# An antibody Fv against a DUF2249 protein, one side chain at a time

A phenylalanine sat in a helix of the target, a DUF2249 domain-containing protein from Alphaproteobacteria, with its ring available to a binding partner. Around it lay prolines and other nonpolar residues, bordered by several glutamates and an arginine. This was the site for a series of antibody Fv variants.

Target sequence: MSSEVPGSSWQDADGLHVDTRGLHPPDPMVAILWHIGRPGQFGPITAYFDRNPIFLLPELEELGWRYEYAMCEPDGVRLILRAAT

Starting design: VH: EVQLVESGGGLVQPGGSLRLSCAASGFTLSWFSMNWVRQAPGKGLEWVGEIKHEFRGGTTHYAESVKGRFTISRDDSKNSLYLQMNSLKTEDTAVYYCARDDRLKSQSDENDEPYGPWGQGTTVTVSS VL: DIVMTQTPLSLSVTPGQPASISCKSSQSLQNKFGITGLNWVLQKPGQSPQRLIYEASYRVSGVPDRFSGSGSGTDFTLKISRVEAEDVGVYYCMQDYSLITFGQGTKLEIK

This is the structural model for those sequences.
């Protein structure tokens, strides 16, 4: 268990934002998985990545979370994450 | 520097038990899925089992040949992986490697290679 | 379990010549997310295994570009464009689509 989670986060009217841009593996995935594991966290979470986090998608499915692409370009990817009902 | 060091190998009689350790340095072991792989003398590589990273609850899976006899665990405070081997058979004689799994990788392309080291191995000999 | 079948099991190559190793899986290794769980691993004499190729075609950092992987579905190939003395060892294909399994290995020798 880490006492410090990688990346940065902030809260606004759209919910929690988690920015993993500039991090090296495994830190982008660790940041997202840490946040979705917090008690009471059900999303929406806007997650920012430098590249498509394709290996995160199976992990989200196993954990009962859904994802939607808000942006998917060569220079950046944004996912909206929500706990499934 | 990312490093894995196996220890605990030795000579044991059939039916005996042995616990192997894999000490990790340079990374947080529980953030990765970890594997045990073995190689009998003069033979190829055989997967033994895995333990998933902490975000998947550390769930374990085993090869059919060792299921029910071997148990994988880890100790996060020591950053170490363990293989408890019970009811050992002569066909368990092998060099045992621990290896970091790349399944906690968030992206897939040549810039996101997630591969950590394999350890140097520890030898288990099961002989009467 | 997914069975991985390698051919040939042994290969003797003159330095500077190409080499090709085939790996066939008993089922498709591409998951619904587009990830292909096929890897190539080399074990040099007296050394621990090392991964050369992941996701069928991506070279691990530091692997020379004379190594290339290709294939999809169930049929995969590792090619070495010009074999060098340091390339000797046993090559394994390895799937991590599900519970890991290895091919039988292909021993590469210099003749």
């Amino acid at each position: 268990m880490s006492s410090e989670v990688p990346g940065s986060s902030w809260q606004d009217a759209d919910g929690l934002h988690v920015d993993t841009r500039g991090l090296h593996p495994p830190d982008p995935m660790v940041a997202i998985l840490w946040h979705i594991g917090r008690p009471g966290q059900f999303g929406p979470i806007t997650a920012y990545f430098d590249r498509n986090p394709i290996f995160l998608l199976p992990e989200l499915e196993e954990l009962g979370w859904r994802y939607e692409y808000a942006m998917c370009e060569p220079d950046g990817v944004r996912l909206i994450l929500r706990a499934a009902t | 520097e990312v490093q894995l060091v196996e220890s605990g190998g030795g000579l044991v009689q059939p039916g005996g038990s042995l616990r192997l350790s894999c000490a990790a340095s340079g990374f947080t072991l529980s953030w990765f899925s970890m594997n045990w792989v073995r190689q009998a003398p003069g033979k190829g590589l055989e997967w033994v089992g895995e333990i998933k990273h902490e975000f998947r609850g550390g769930t374990t899976h085993y090869a059919e040949s060792v299921k029910g006899r071997f148990t994988i665990s880890r100790d996060d405070s020591k950053n170490s992986l363990y293989l408890q081997m019970n009811s050992l058979k002569t066909e368990d004689t092998a060099v045992y490697y621990c290896a970091r799994d790349d399944r906690l990788k968030s992206q897939s392309d040549e810039n996101d290679e997630p591969y950590g080291p394999w350890g140097q191995g520890t030898t288990v000999t099961v002989s009467s | 379990d997914i069975v991985m079948t390698q051919t040939p099991l042994s290969l003797s190559v003159t330095p500077g010549q190409p080499a090709s190793i085939s790996c066939k899986s008993s089922q498709s290794l591409q998951n619904k997310f587009g990830i292909t769980g096929l890897n190539w691993v080399l074990q040099k004499p007296g050394q621990s295994p090392q991964r050369l190729i992941y996701e069928a075609s991506y070279r691990v950092s530091g692997v020379p570009d004379r190594f290339s992987g290709s294939g999809s579905g169930t049929d995969f190939t590792l090619k070495i464009s010009r074999v060098e003395a340091e390339d000797v060892g046993v090559y394994y294909c390895m799937q991590d689509y599900s519970l890991i399994t290895f091919g039988q290995g292909t021993k590469l020798e210099i003749k």

Every binding outcome here was calculated from a predicted structure, so neither structures nor outcomes were measured. HC and LC denote the binder's heavy and light chains, each numbered sequentially rather than by an antibody scheme. Each trial was compared with the template, meaning the best design up to that point.

## CDR-H2 and CDR-L1 along the acidic stretch

Trial 1 combined R to Q at HC position 56 with F to Y at LC position 33. HC R56 had formed a salt bridge with target E59 and rested against E62, while LC F33 had lain against target L57, P58 and E61. The pair was predicted to be strongly deleterious, and the starting design remained the template.

The variant could not be placed reliably on the target. Glutamine may have lost a useful charge attraction, or the tyrosine hydroxyl may have fitted poorly, but the trial did not separate the two.

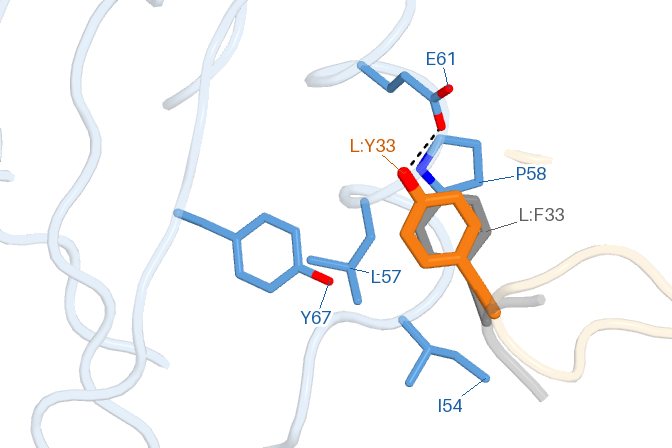
F to Y at LC position 33 near target I54, L57, P58, E61 and Y67, with the old side chain in gray, the new one in orange and target residues in blue. Each close-up shows one of several predicted models, with close polar atoms joined by dashes; the description keeps to bonds found in a majority of the models.

Trial 2 substituted I to V at LC position 35, where the isoleucine had touched target I54, F55 and P58. Computed binding went down, and isoleucine stayed. The pose was too uncertain to read contacts from. Valine is one carbon smaller, so it may have filled this nonpolar patch less completely.

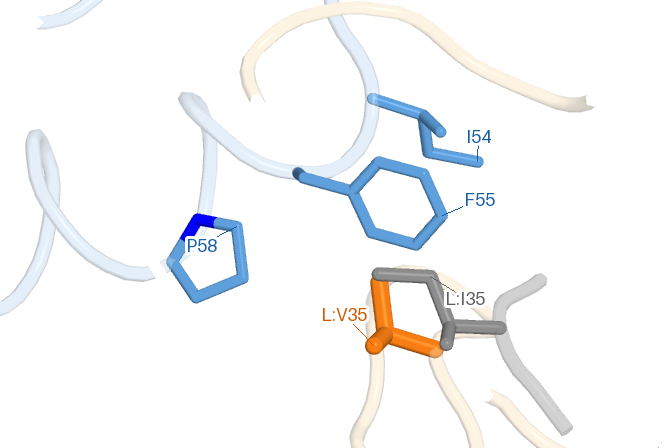
I to V at LC position 35, beside target I54, F55 and P58.

## The heavy-chain loops

Trial 3 changed neighbors in CDR-H3: K to I at HC position 105 and S to D at HC position 106. The lysine had leaned on target F55, and the serine on target P28 and M29. This variant came out ahead in the prediction and became the template.

The loop changed partners, with HC I105 meeting target P25 and P26 and HC D106 taking over the contact with target F55. Elsewhere, HC R56 reached target L63, and HC D112 lost its salt bridge to target R51. Isoleucine is a plausible match for nonpolar proline rings, although the gain could not be assigned to either substitution alone.

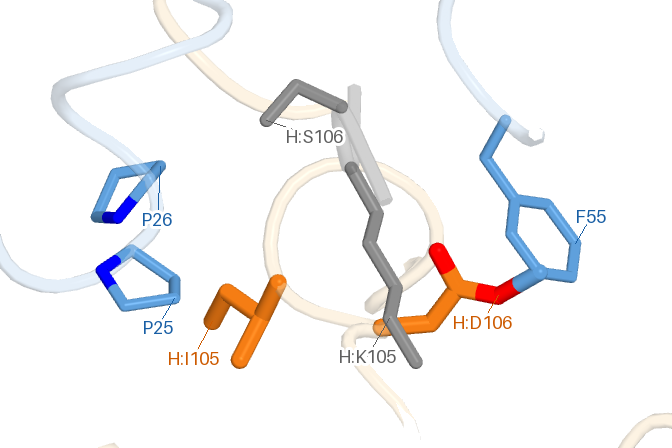
K to I at HC position 105 and S to D at HC position 106, with the old binder overlaid on the new pose near target P25, P26 and F55.

In trial 4, the substitution was E to M at HC position 54 in CDR-H2. The glutamate had touched M1, at the target's N terminus. The change was predicted to strengthen binding and was carried forward.

The methionine found no lasting partner on the target, though HC S108 gained a contact with target P25. Any explanation is therefore indirect. Removing a negative charge may have helped a loop that faced target E59 and E62.

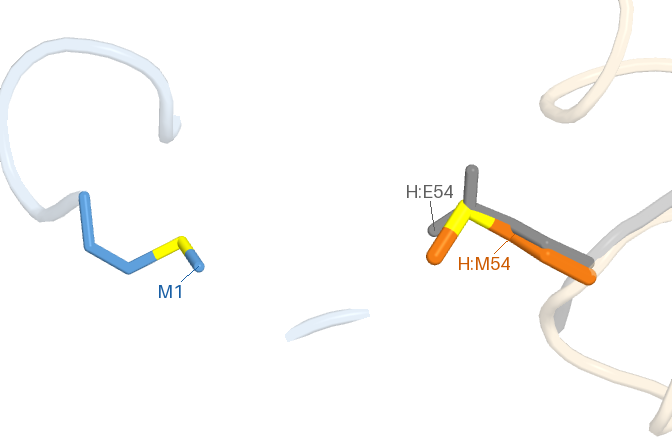
E to M at HC position 54, shown with target M1.

Trial 5 returned to CDR-H3 with D to L at HC position 106. In the template, the aspartate had lain against target F55 and hydrogen-bonded to its backbone. Computed binding went up, and the leucine joined the template.

HC L106 kept the contact with target F55 without the hydrogen bond, and HC Q107 lost its own hydrogen bond to the backbone of target R51. A nonpolar side chain probably suited the aromatic neighbor well enough to outweigh those losses, since it avoids the cost of pulling a charge out of water.

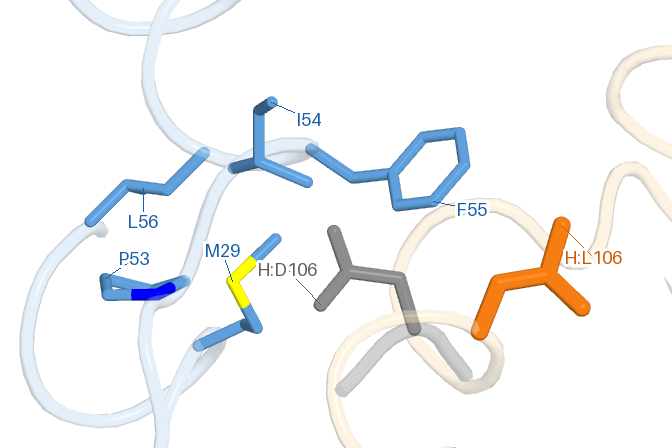
D to L at HC position 106, among target M29, P53, I54, F55 and L56.

## Side chains facing the target's helices

Trial 6 introduced I to R at LC position 35, whose isoleucine still nestled against target I54, F55 and P58. The variant came out far behind in the prediction and was set aside.

Arginine retained only the contact with target F55, and a restored salt bridge between HC D112 and target R51 did not compensate. Together with the valine result, this suggested that the position needed both the size and the nonpolar character of isoleucine.

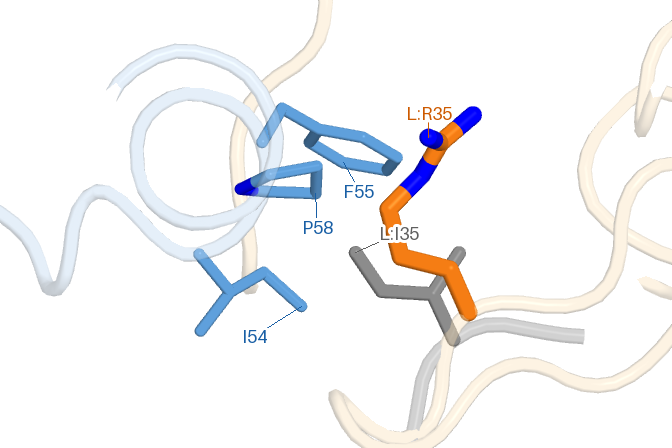
I to R at LC position 35, beside target I54, F55 and P58.

Trial 7 made the substitution F to Y at HC position 55. This CDR-H2 phenylalanine, which happened to share its number with the target's, had covered target V30, L33 and W34. Tyrosine was predicted to weaken binding, so the template kept phenylalanine.

The new ring touched the same residues, leaving the drop unexplained by contacts. One possibility is that the hydroxyl was poorly accommodated in these largely nonpolar surroundings.

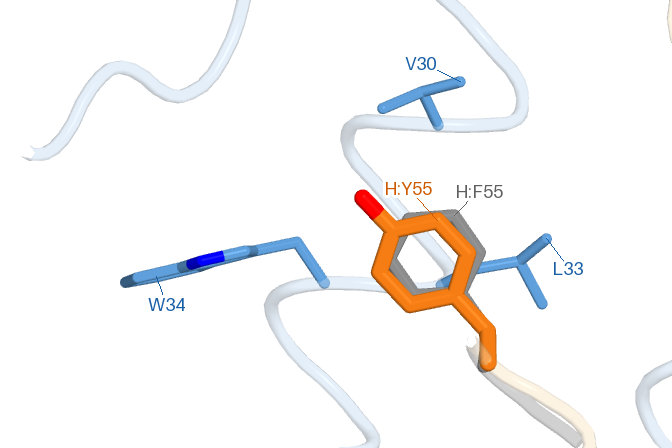
F to Y at HC position 55, against target V30, L33 and W34.

Nearby, trial 8 changed H to R at HC position 53, where the histidine had hydrogen-bonded to target E59. Computed binding fell steeply, and the substitution was dropped.

No trustworthy pose emerged. Arginine can pair well with glutamate, but it is much longer than histidine and may not have fitted the space in which that hydrogen bond formed.

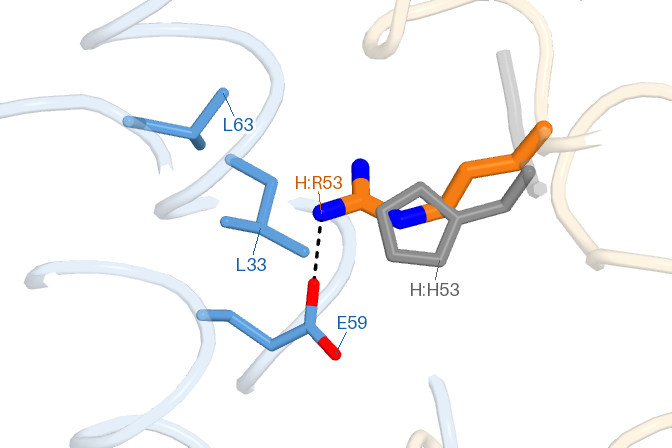
H to R at HC position 53, near target L33, E59 and L63.

Trial 9 tested F to L at LC position 33. In this template, the ring had spanned target L57, P58, E61 and Y67. The substitution was predicted to be deleterious and was not kept.

Leucine held on to target L57 and P58 but no longer reached E61 or Y67. LC I35 also lost touch with target I54, while HC Q107 gained a hydrogen bond to target R51. The broad aromatic ring apparently covered this surface better than a smaller, branched side chain.

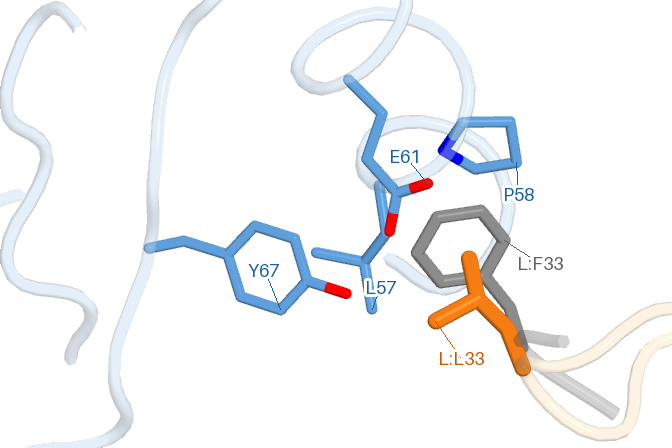
F to L at LC position 33, with target L57, P58, E61 and Y67.

## CDR-H1, CDR-H3 and the proline-rich segment

Trial 10 applied the same exchange in CDR-H1, F to L at HC position 32, where the phenylalanine had rested on target P26. It was predicted to be neutral, and the template stayed as it was. Leucine also touched P26, which suggested that this contact did not require an aromatic ring.

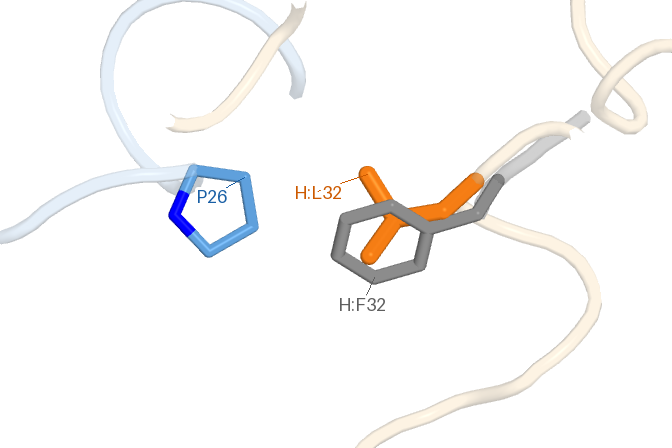
F to L at HC position 32, next to target P26.

Trial 11 paired L to K at HC position 104 with D to M at HC position 112, both in CDR-H3. The leucine had sat against target M29 and L33, whereas the aspartate had no consistent target contact in this template. Together they were predicted to weaken binding greatly, and neither was retained.

HC K104 touched target M29 but not L33, and HC M112 had no stable partner. Placing a charge against a nonpolar patch was the likelier cause, although an effect of position 112 on the loop could not be excluded.

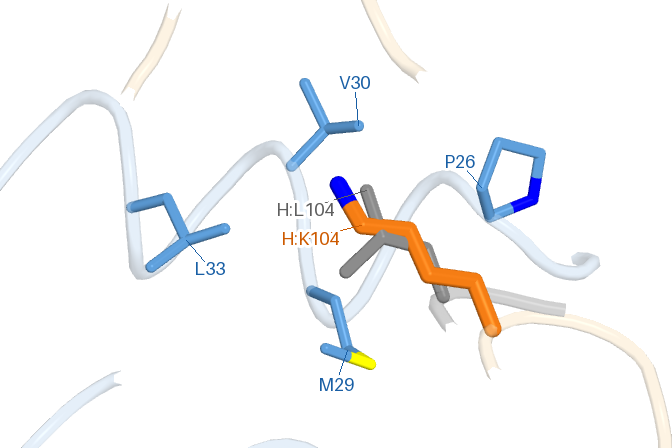
L to K at HC position 104, near target P26, M29, V30 and L33.

Trial 12 substituted T to S at HC position 28, a CDR-H1 residue with no persistent contact with the target. The variant came out behind in the prediction, so threonine remained.

Serine made no such contact either, and HC Q107 picked up a hydrogen bond to target R51. The contacts did not explain this result.

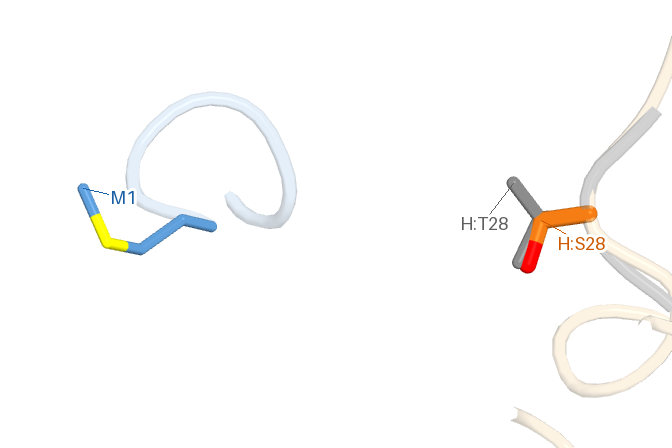
T to S at HC position 28, shown with target M1.

## Around target W34 and E61

Trial 13 changed F to M at HC position 55, replacing the ring that had lain across target V30, L33 and W34. Computed binding went down sharply, leaving the template unchanged.

Methionine reached only target L33, although HC W31 now touched target W34. Being nonpolar was apparently not enough here, perhaps because a slim, flexible chain could not cover the area of a flat ring.

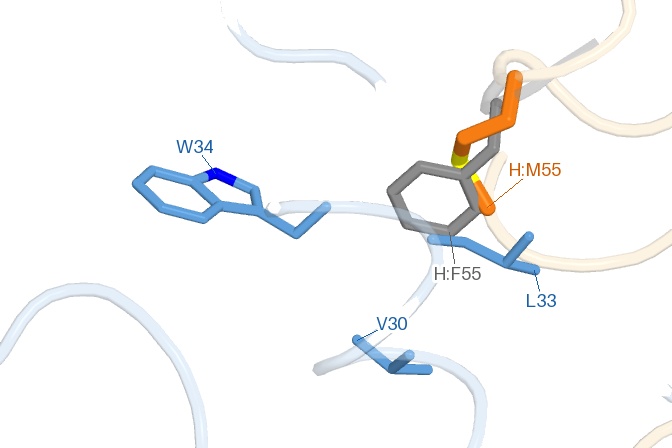
F to M at HC position 55, against target V30, L33 and W34.

Trial 14 replaced the same ring, with its contacts to target V30, L33 and W34, through F to E at HC position 55. This was predicted to be strongly deleterious, and phenylalanine again stayed.

Glutamate touched target L33 and formed a salt bridge with target R38, but it lost V30 and W34. The new charge pair seemingly could not repay the lost nonpolar coverage. Of the replacements at this position, only tyrosine kept a ring, and it had the smallest predicted cost.

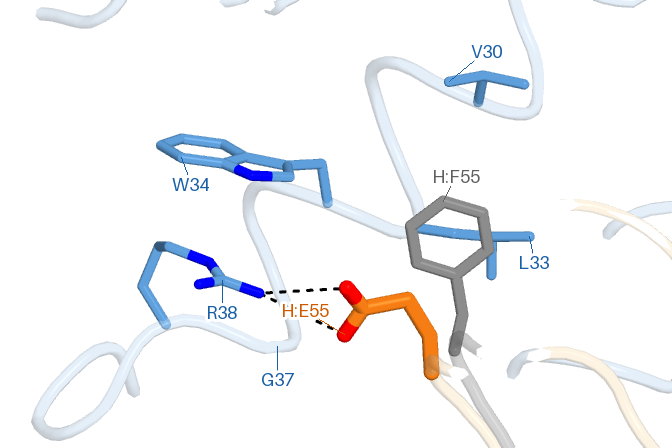
F to E at HC position 55, with target V30, L33, W34, G37 and R38.

Trial 15 substituted K to Y at LC position 32, where the lysine had made a salt bridge with target E61. The change was predicted to weaken binding and was not adopted. Tyrosine only grazed E61, and the loss of the complementary charge was the likely reason.

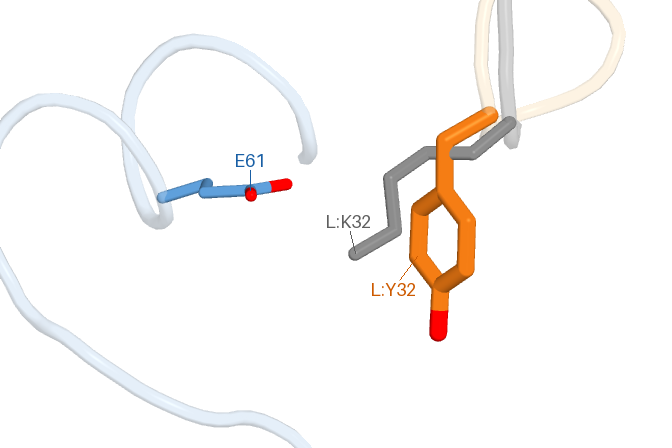
K to Y at LC position 32, beside target E61.

## The whole interface

The best design overall was the template established in trial 5: VH: EVQLVESGGGLVQPGGSLRLSCAASGFTLSWFSMNWVRQAPGKGLEWVGEIKHMFRGGTTHYAESVKGRFTISRDDSKNSLYLQMNSLKTEDTAVYYCARDDRLILQSDENDEPYGPWGQGTTVTVSS VL: DIVMTQTPLSLSVTPGQPASISCKSSQSLQNKFGITGLNWVLQKPGQSPQRLIYEASYRVSGVPDRFSGSGSGTDFTLKISRVEAEDVGVYYCMQDYSLITFGQGTKLEIK

It differed from the start by E to M at HC position 54, K to I at HC position 105 and S to L, by way of aspartate, at HC position 106. It came out far ahead of the start in the prediction, with moderate confidence in the modelled interface.

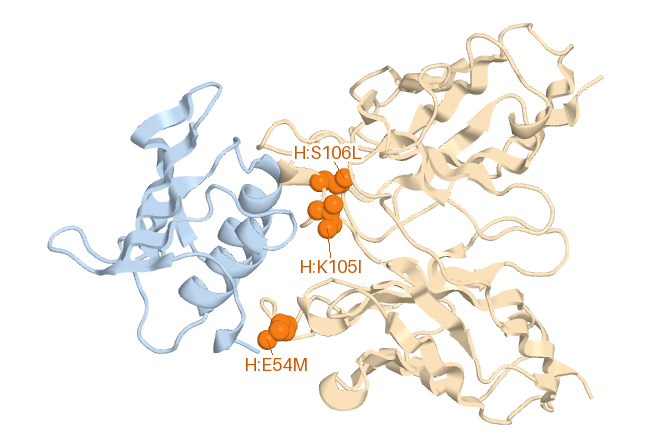
The final complex, with the target in pale blue, the binder in pale orange and the side chains that differ from the start as orange spheres.

The predictions favored a binder that covered the target's nonpolar surface with side chains of the appropriate shape. Phenylalanine was preferred at HC position 55, over target V30, L33 and W34, and at LC position 33, over target L57, P58, E61 and Y67. Aliphatic residues suited the rest: LC I35 and HC L106 around target F55 and, on the less direct evidence of paired substitutions, HC L104 on target M29 and L33 and HC I105 on target P25 and P26. HC position 32 accepted either phenylalanine or leucine.

Along the target's glutamates, the predictions favored keeping specific polar partners. These were HC H53 for target E59, LC K32 for target E61 and probably HC R56, never changed alone, for target E59 and E62. Uncharged, nonpolar residues did better than acidic ones at HC positions 54 and 106.

The changes to avoid were shrinking the side chains at HC position 55 and LC positions 33 and 35, adding a hydroxyl to HC F55, and putting charges on the nonpolar patches. Serine at HC position 28 was also disfavored, for no visible reason. So was arginine at HC position 53, even with a target glutamate close by.